The target was a SiaC family regulatory phosphoprotein domain-containing protein from Pseudomonadota, or possibly one domain of it, with this sequence: MTDTTLPTVIVLAATSATPEVNFDFAAHRLVLKGEAYPENAAAFFRPLLQAVESWLEEIPAESAPLQLHVALSYFNSSSTKLLFEFFESLNGFAKRGKACELHWYYDADDDISEEFGQEVSLDFPALAVFLTPDLNAC

Its site combined two helical stretches, S77 to E88 and I112 to D123, with loop residues including E35, Y37 and Y74. Hydrophobic side chains such as F84, I112 and F116 lay among polar and charged ones.

The starting design was a 90-residue minibinder: SMSLKELVKILEEKLKEYGLEDDEDAKEALEFLKEYAEKYDQENVEIFFVGGKMPARQEVKDTIETAEWEPQLLRPNMIVLMKIIREAQQ

The two are predicted to dock like this:
Amino acid sequence: MTDTTLPTVIVLAATSATPEVNFDFAAHRLVLKGEAYPENAAAFFRPLLQAVESWLEEIPAESAPLQLHVALSYFNSSSTKLLFEFFESLNGFAKRGKACELHWYYDADDDISEEFGQEVSLDFPALAVFLTPDLNAC
Amino acid sequence: SMSLKELVKILEEKLKEYGLEDDEDAKEALEFLKEYAEKYDQENVEIFFVGGKMPARQEVKDTIETAEWEPQLLRPNMIVLMKIIREAQQ
Repeated sequence: MTDTTLPTVIVLAATSATPEVNFDFAAHRLVLKGEAYPENAAAFFRPLLQAVESWLEEIPAESAPLQLHVALSYFNSSSTKLLFEFFESLNGFAKRGKACELHWYYDADDDISEEFGQEVSLDFPALAVFLTPDLNAC
Repeated sequence: SMSLKELVKILEEKLKEYGLEDDEDAKEALEFLKEYAEKYDQENVEIFFVGGKMPARQEVKDTIETAEWEPQLLRPNMIVLMKIIREAQQ
């Protein structure tokens, strides 16, 4: 029986349709940056979510917060659904004492992205949400 | 399978059902999509973005299905869809 299957790092280069992914689990820092309109959002996002869920299951309660940093200049409808699934899952883990933070970055003049981040904060109250009106701060 | 016009009609029905008929931004996005559908209601019209493409019908269908799952996403997703199509047409 082995417990060495926990990911330590996931790095995916950005494509023209998918964000760069830099998940550093040892540092408790997960970054999604770029544009998200994959042809198959589930195929892109679900393996990432499964990796995060597996890691959160294995760490002790009251560990340092897991920080998810999201800086998306564009995202399509199917991606918003998968992002909400991500946030719903993190919210559930946070209720179980595995603290999670969402750091949401958007352009200051992007009212829609700001509204999206505000809705996430209302919908997922155990998830600590931080809004930053500067995509480049990520 | 449904045509782009039929899907945009369903989108309009959802907008009314969710009380967004008088929302100025949602109205602009809907009118844009109606005009787009009138012009491009041939099968398999595609939205081209860097590195890929997506059938326009699929993007509208995804917008409808996402709104059925979470109604508060209808407004922002319609607006973003309009922006993506406008950029792709440049």

It faced the target mainly through its third and fourth helices. Each variant was made from the best design so far, the incumbent, and compared with it. All structures and outcomes were computed, and only experiments could confirm them.

Once G52K was introduced, the predicted interaction weakened. The glycine, in the binder's second strand, had only grazed target S16, and the lysine variant could not be placed reliably on the target. Lack of room or a need for glycine's backbone flexibility may have been responsible, but the contacts did not settle this.

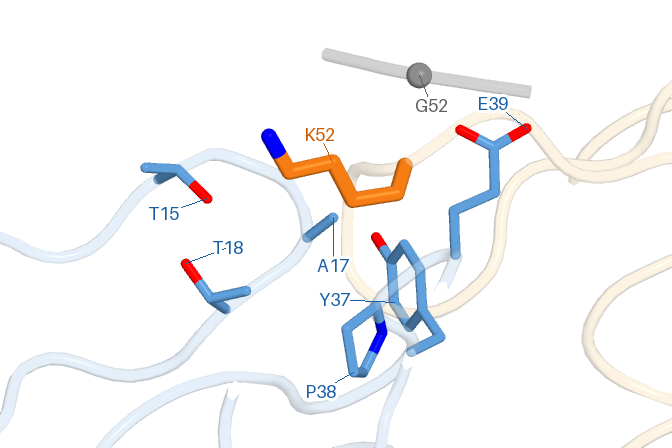
G52K laid onto the earlier pose, with the old residue in gray, the new one in orange, and target residues including T15, Y37 and E39 in blue. Only one of the repeated predictions is pictured each time, with dashes for its possible hydrogen bonds; the text goes by what most predictions agree on, which may be fewer bonds.

With N77S, the binder was predicted to grip the target worse. Binder N77, in the fourth helix, had rested against target S77 and hydrogen-bonded to target T80. The variant had no dependable binding geometry, perhaps because serine was too short to preserve that bond.

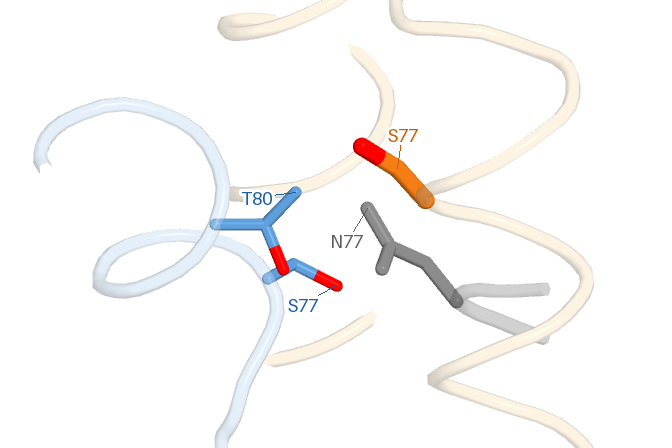
The binder edit N77S beside target S77 and T80.

When V50K was made, the binder was expected to bind far better. The loop valine had made no lasting contact, whereas lysine lay against target E35 and formed a salt bridge with it, apparently turning an idle position into an electrostatic anchor. Binder M54 also shifted from target E39 to Y37, and binder E70 met target F84. This variant became the incumbent.

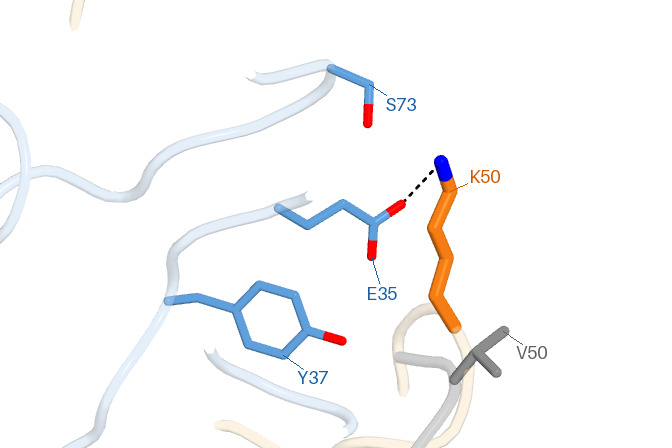
V50K with target E35, Y37 and S73, the earlier binder laid onto the new pose.

Once I79M was introduced, the modelled interaction weakened. Isoleucine in the fourth helix had nestled against target I112, which methionine hardly touched, and binder T66 and W69 also lost contact with target K81. The stiffer, branched side chain probably fitted this hydrophobic spot better.

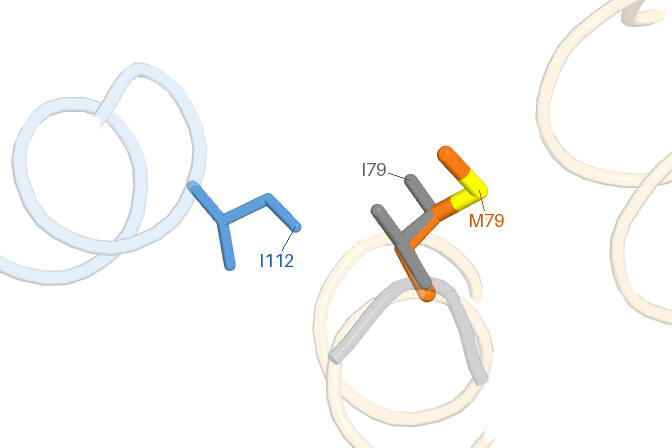
I79M beside target I112.

With L73A, the predicted grip was far worse. Leucine had reached from the fourth helix to target T80, F84 and F116, and without it no trustworthy arrangement of the complex emerged. Alanine's methyl group presumably left this largely hydrophobic patch unfilled.

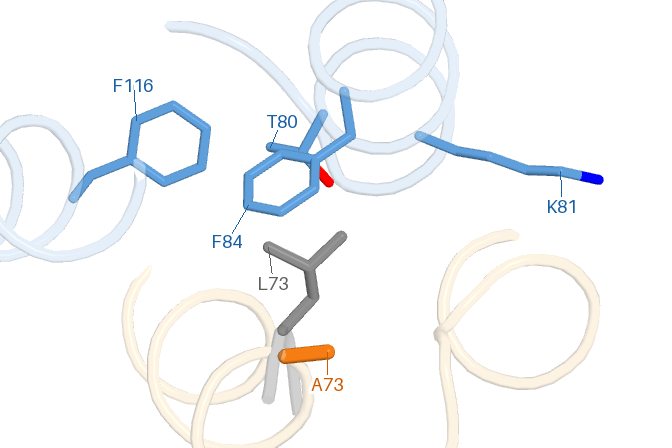
L73A laid onto the earlier pose, with target T80, K81, F84 and F116.

When W69E was made, the binder was predicted to bind better. Tryptophan in the third helix had spread across target K81, F84 and E85. Glutamate kept only the contact with K81 but added a salt bridge to it, suggesting that complementary charge was worth more here than aromatic bulk. W69E joined V50K in the incumbent.

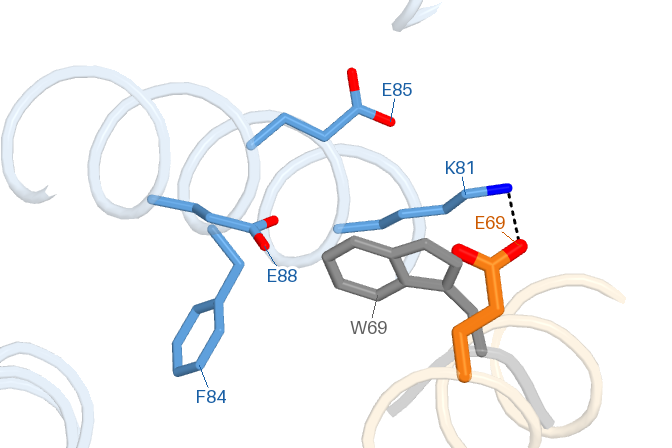
W69E with target K81, F84, E85 and E88.

Once R75G was introduced, the computed interaction weakened greatly. The fourth-helix arginine had formed a salt bridge with target E115, and the variant's position on the target was uncertain. Glycine removed the positive charge and, being a poor helix former, may also have loosened the helix.

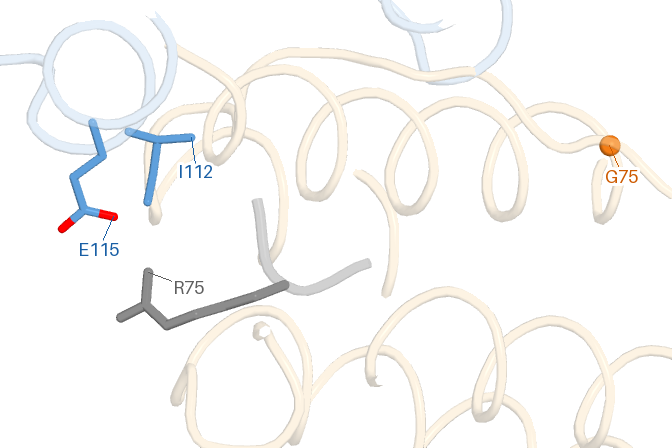
R75G laid onto the earlier pose, with target I112 and E115.

With K50R, the binder was predicted to grip far worse. Arginine kept the charge but only brushed target E35, losing lysine's salt bridge. Hydrogen bonds from binder T66 to the target S77 backbone and from binder Q72 to target D123 also disappeared. The site evidently depended on side-chain shape as well as charge.

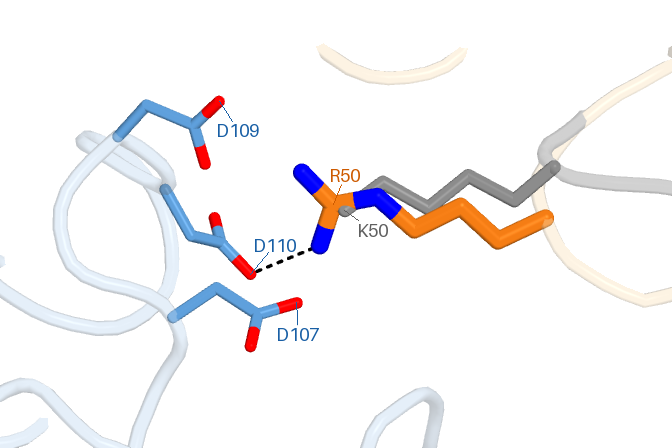
K50R with target D107, D109 and D110, the earlier binder laid onto the new pose.

When E70N was made, the binder was expected to bind worse. The loop glutamate had leaned on target F84 while lying near the like charge of target E88. Asparagine removed that charge but merely skimmed target F84 and D123, and binder T66 and E69 lost their packing against target K81. Those losses probably outweighed any relief from repulsion.

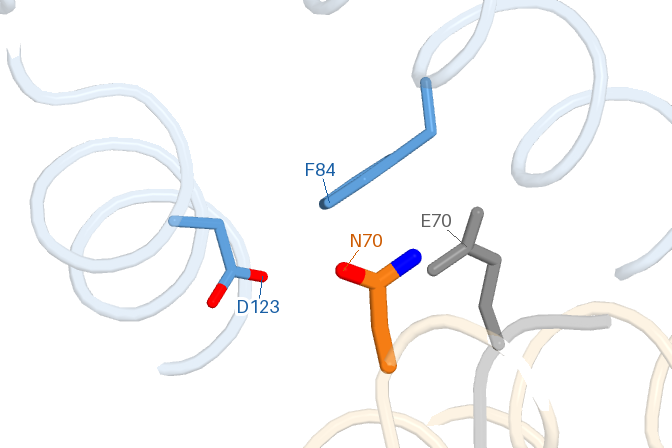
E70N with target F84 and D123.

Once E70Y was introduced, the predicted interaction strengthened. Tyrosine also removed the negative charge, but it lay across target K81, F84 and E85 and hydrogen-bonded to E88. Binder Q72 gained contact with target F84, while binder E69 lost its salt bridge and came near target E88. A broad ring with a polar tip seemed to more than repay that cost, and E70Y was carried forward with V50K and W69E.

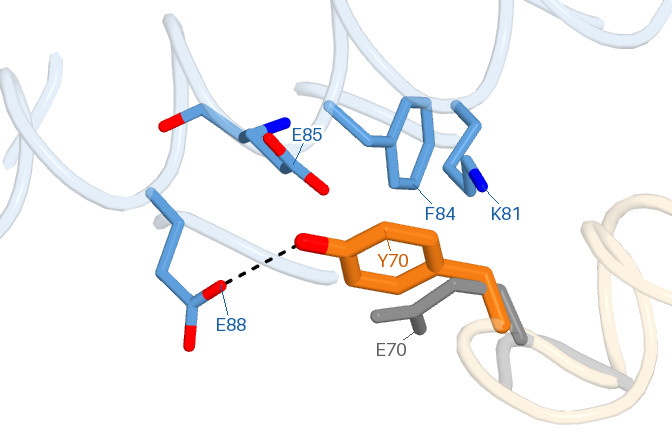
E70Y with target K81, F84, E85 and E88.

With N77S, now made in this incumbent, the modelled grip was far worse. Asparagine had fitted against target S77 and T80 and hydrogen-bonded to the latter, while serine retained only a faint contact with target S77. This supported the earlier inference that serine lacked the necessary reach.

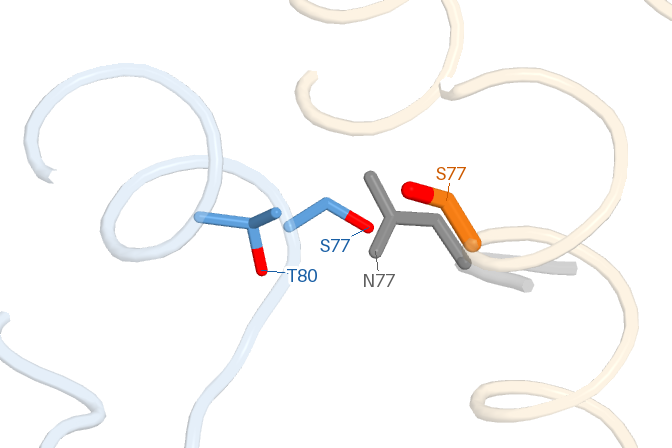
The binder edit N77S with target S77 and T80.

When D62N was made, the binder was predicted to bind worse. Both side chains rested against target S78 from the third helix, so the contacts did not explain the difference. Because the two are similar in size, the lost negative charge was a possible cause.

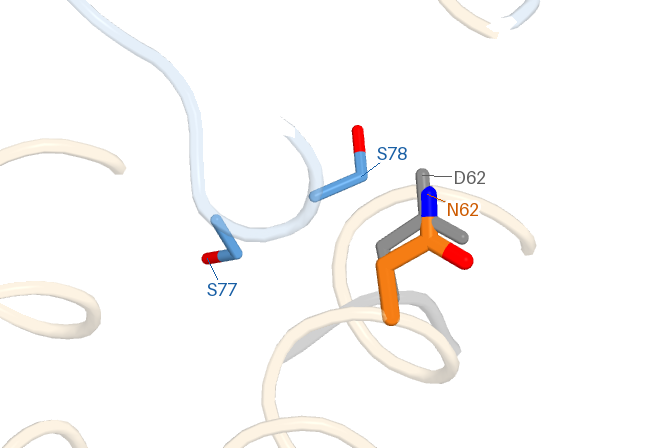
D62N beside target S77 and S78.

Once Y70M was introduced, the computed interaction weakened sharply. Methionine still touched target K81 and F84 but gave up the contact with E85 and the hydrogen bond to E88. Binder E69 regained its salt bridge to target K81 without making up the loss. A flexible hydrophobic chain was apparently no substitute for tyrosine's ring and hydroxyl.

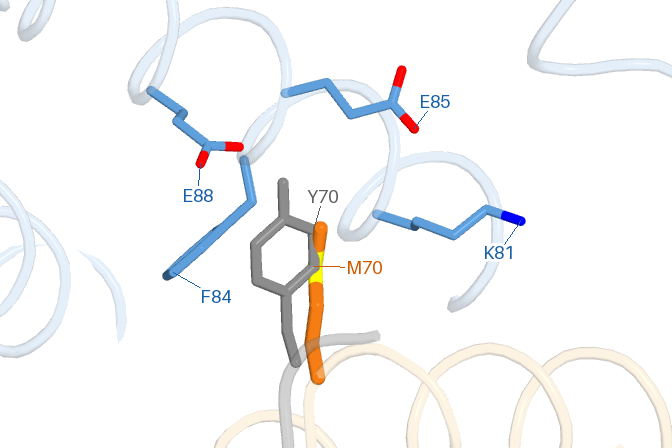
Y70M with target K81, F84, E85 and E88.

With L73Y, the binder was expected to grip worse. Tyrosine kept leucine's contacts with target F84 and F116, exchanged T80 for E119, and hydrogen-bonded to target D123 and the backbone of E119 and V120. However, binder T66 lost its hold on target S77 and K81. The larger residue may have won its new bonds by disturbing the neighbouring fit.

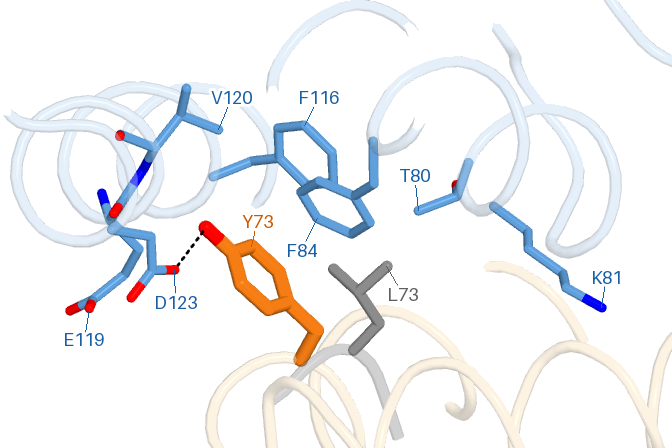
L73Y with target residues including T80, F84, F116, E119, V120 and D123.

When K50N was made, the binder was predicted to bind about equally well. Asparagine stayed against target E35, replacing the salt bridge with a hydrogen bond. Taken with valine and arginine, this suggested that a well-placed polar contact mattered more than positive charge itself. The incumbent kept lysine.

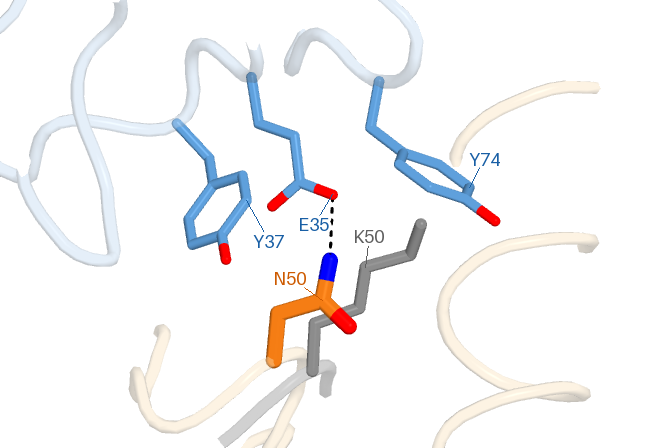
K50N with target E35, Y37 and Y74.

Once P76F was introduced, the predicted interaction persisted essentially unaltered. Proline in the fourth helix had scarcely reached target I112, whereas phenylalanine met target F75, T80, I112 and F116. The contacts left it unclear why the extra packing brought no advantage, and proline stayed.

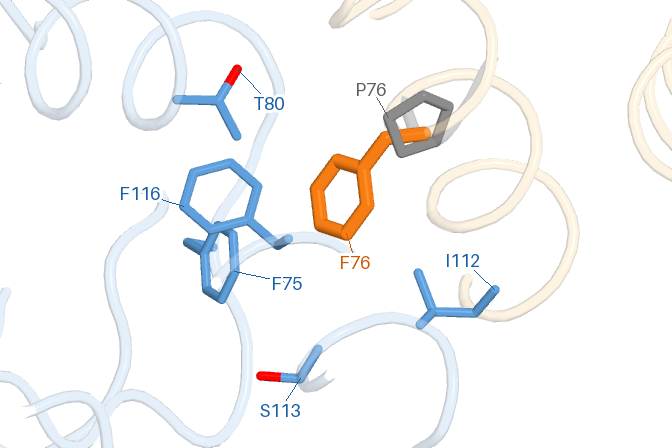
P76F with target F75, T80, I112, S113 and F116.

With N77F, the computed grip was far worse. Phenylalanine kept contact with target S77 and T80 and extended to N76 and F116, but could not supply the hydrogen bond to T80. Binder T63 also lost its hydrogen bond to target S77. Since serine had fared poorly too, the position appeared to need both asparagine's reach and its polarity.

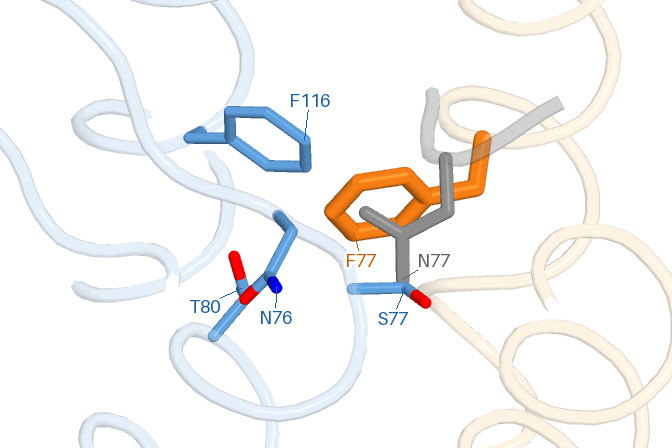
The binder edit N77F with target N76, S77, T80 and F116.

When V80I was made, the binder was expected to bind about as well as before. Valine in the fourth helix had touched target Y74 and I112, and isoleucine touched F75 and I112. Trading one aromatic neighbour for another seemed an even exchange, and valine was retained.

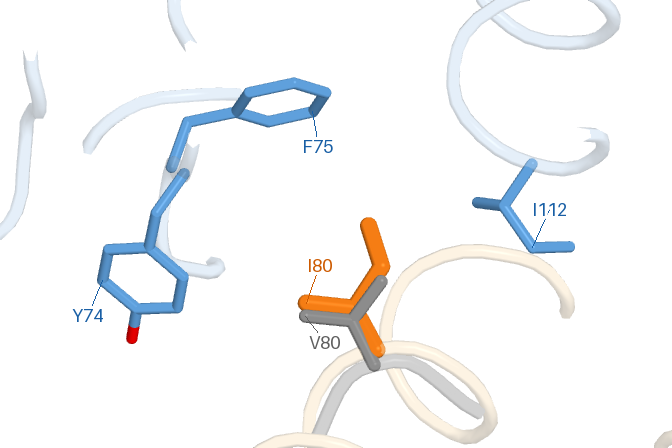
V80I with target Y74, F75 and I112.

Once D62A was introduced, the modelled interaction weakened. Alanine, like aspartate, touched target S78, while binder Q58 gained a hydrogen bond to the target E39 backbone and binder E69 a salt bridge to target K81. These contacts did not account for the decline, although both replacements at this position had removed a negative charge.

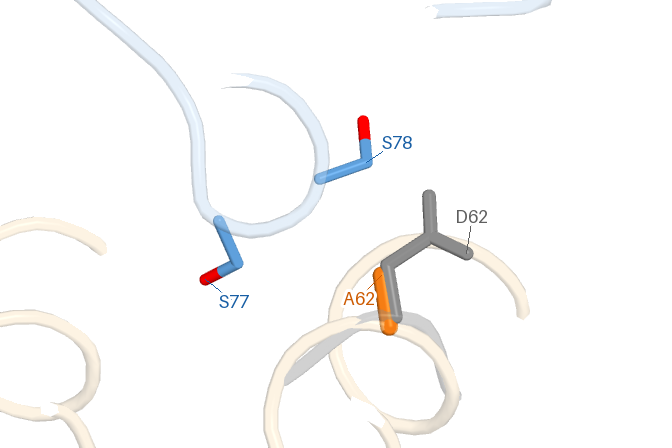
D62A beside target S77 and S78.

The best design overall was V50K+W69E+E70Y, which had a confidently modelled interface and was predicted to bind far better than the start. Its sequence was: SMSLKELVKILEEKLKEYGLEDDEDAKEALEFLKEYAEKYDQENVEIFFKGGKMPARQEVKDTIETAEEYPQLLRPNMIVLMKIIREAQQ

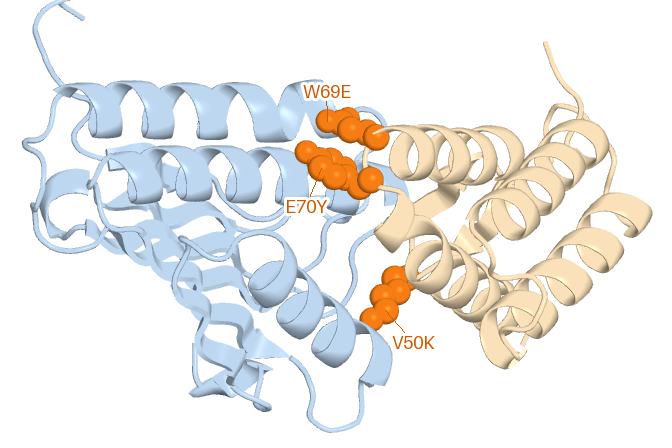
The whole final complex, with the target in pale blue, the binder in pale orange and the side chains that differ from the start as orange spheres.

The predictions favored a binder whose fourth helix covered the target's hydrophobic surface with closely fitting side chains: leucine at binder position 73 against target T80, F84 and F116, isoleucine at 79 against target I112, and valine or isoleucine at 80. Around these they favored polar groups of the right reach. Binder position 50 needed lysine or asparagine for target E35, position 75 did best with arginine for target E115, and position 77 with asparagine for target T80. Tyrosine at binder position 70 combined broad packing with a hydrogen bond to target E88, glutamate was preferred to tryptophan at 69 beside target K81, and aspartate was preferred at 62, for uncertain reasons.

The changes to avoid in the binder were shrinking or enlarging L73 and N77, stripping the side chain from R75, neutralizing D62, and placing arginine at 50, lysine at 52, asparagine at 70, or methionine at 70 or 79. Added contacts alone did not ensure better predicted binding, which seemed to depend on each side chain meeting its partner without disturbing its neighbours.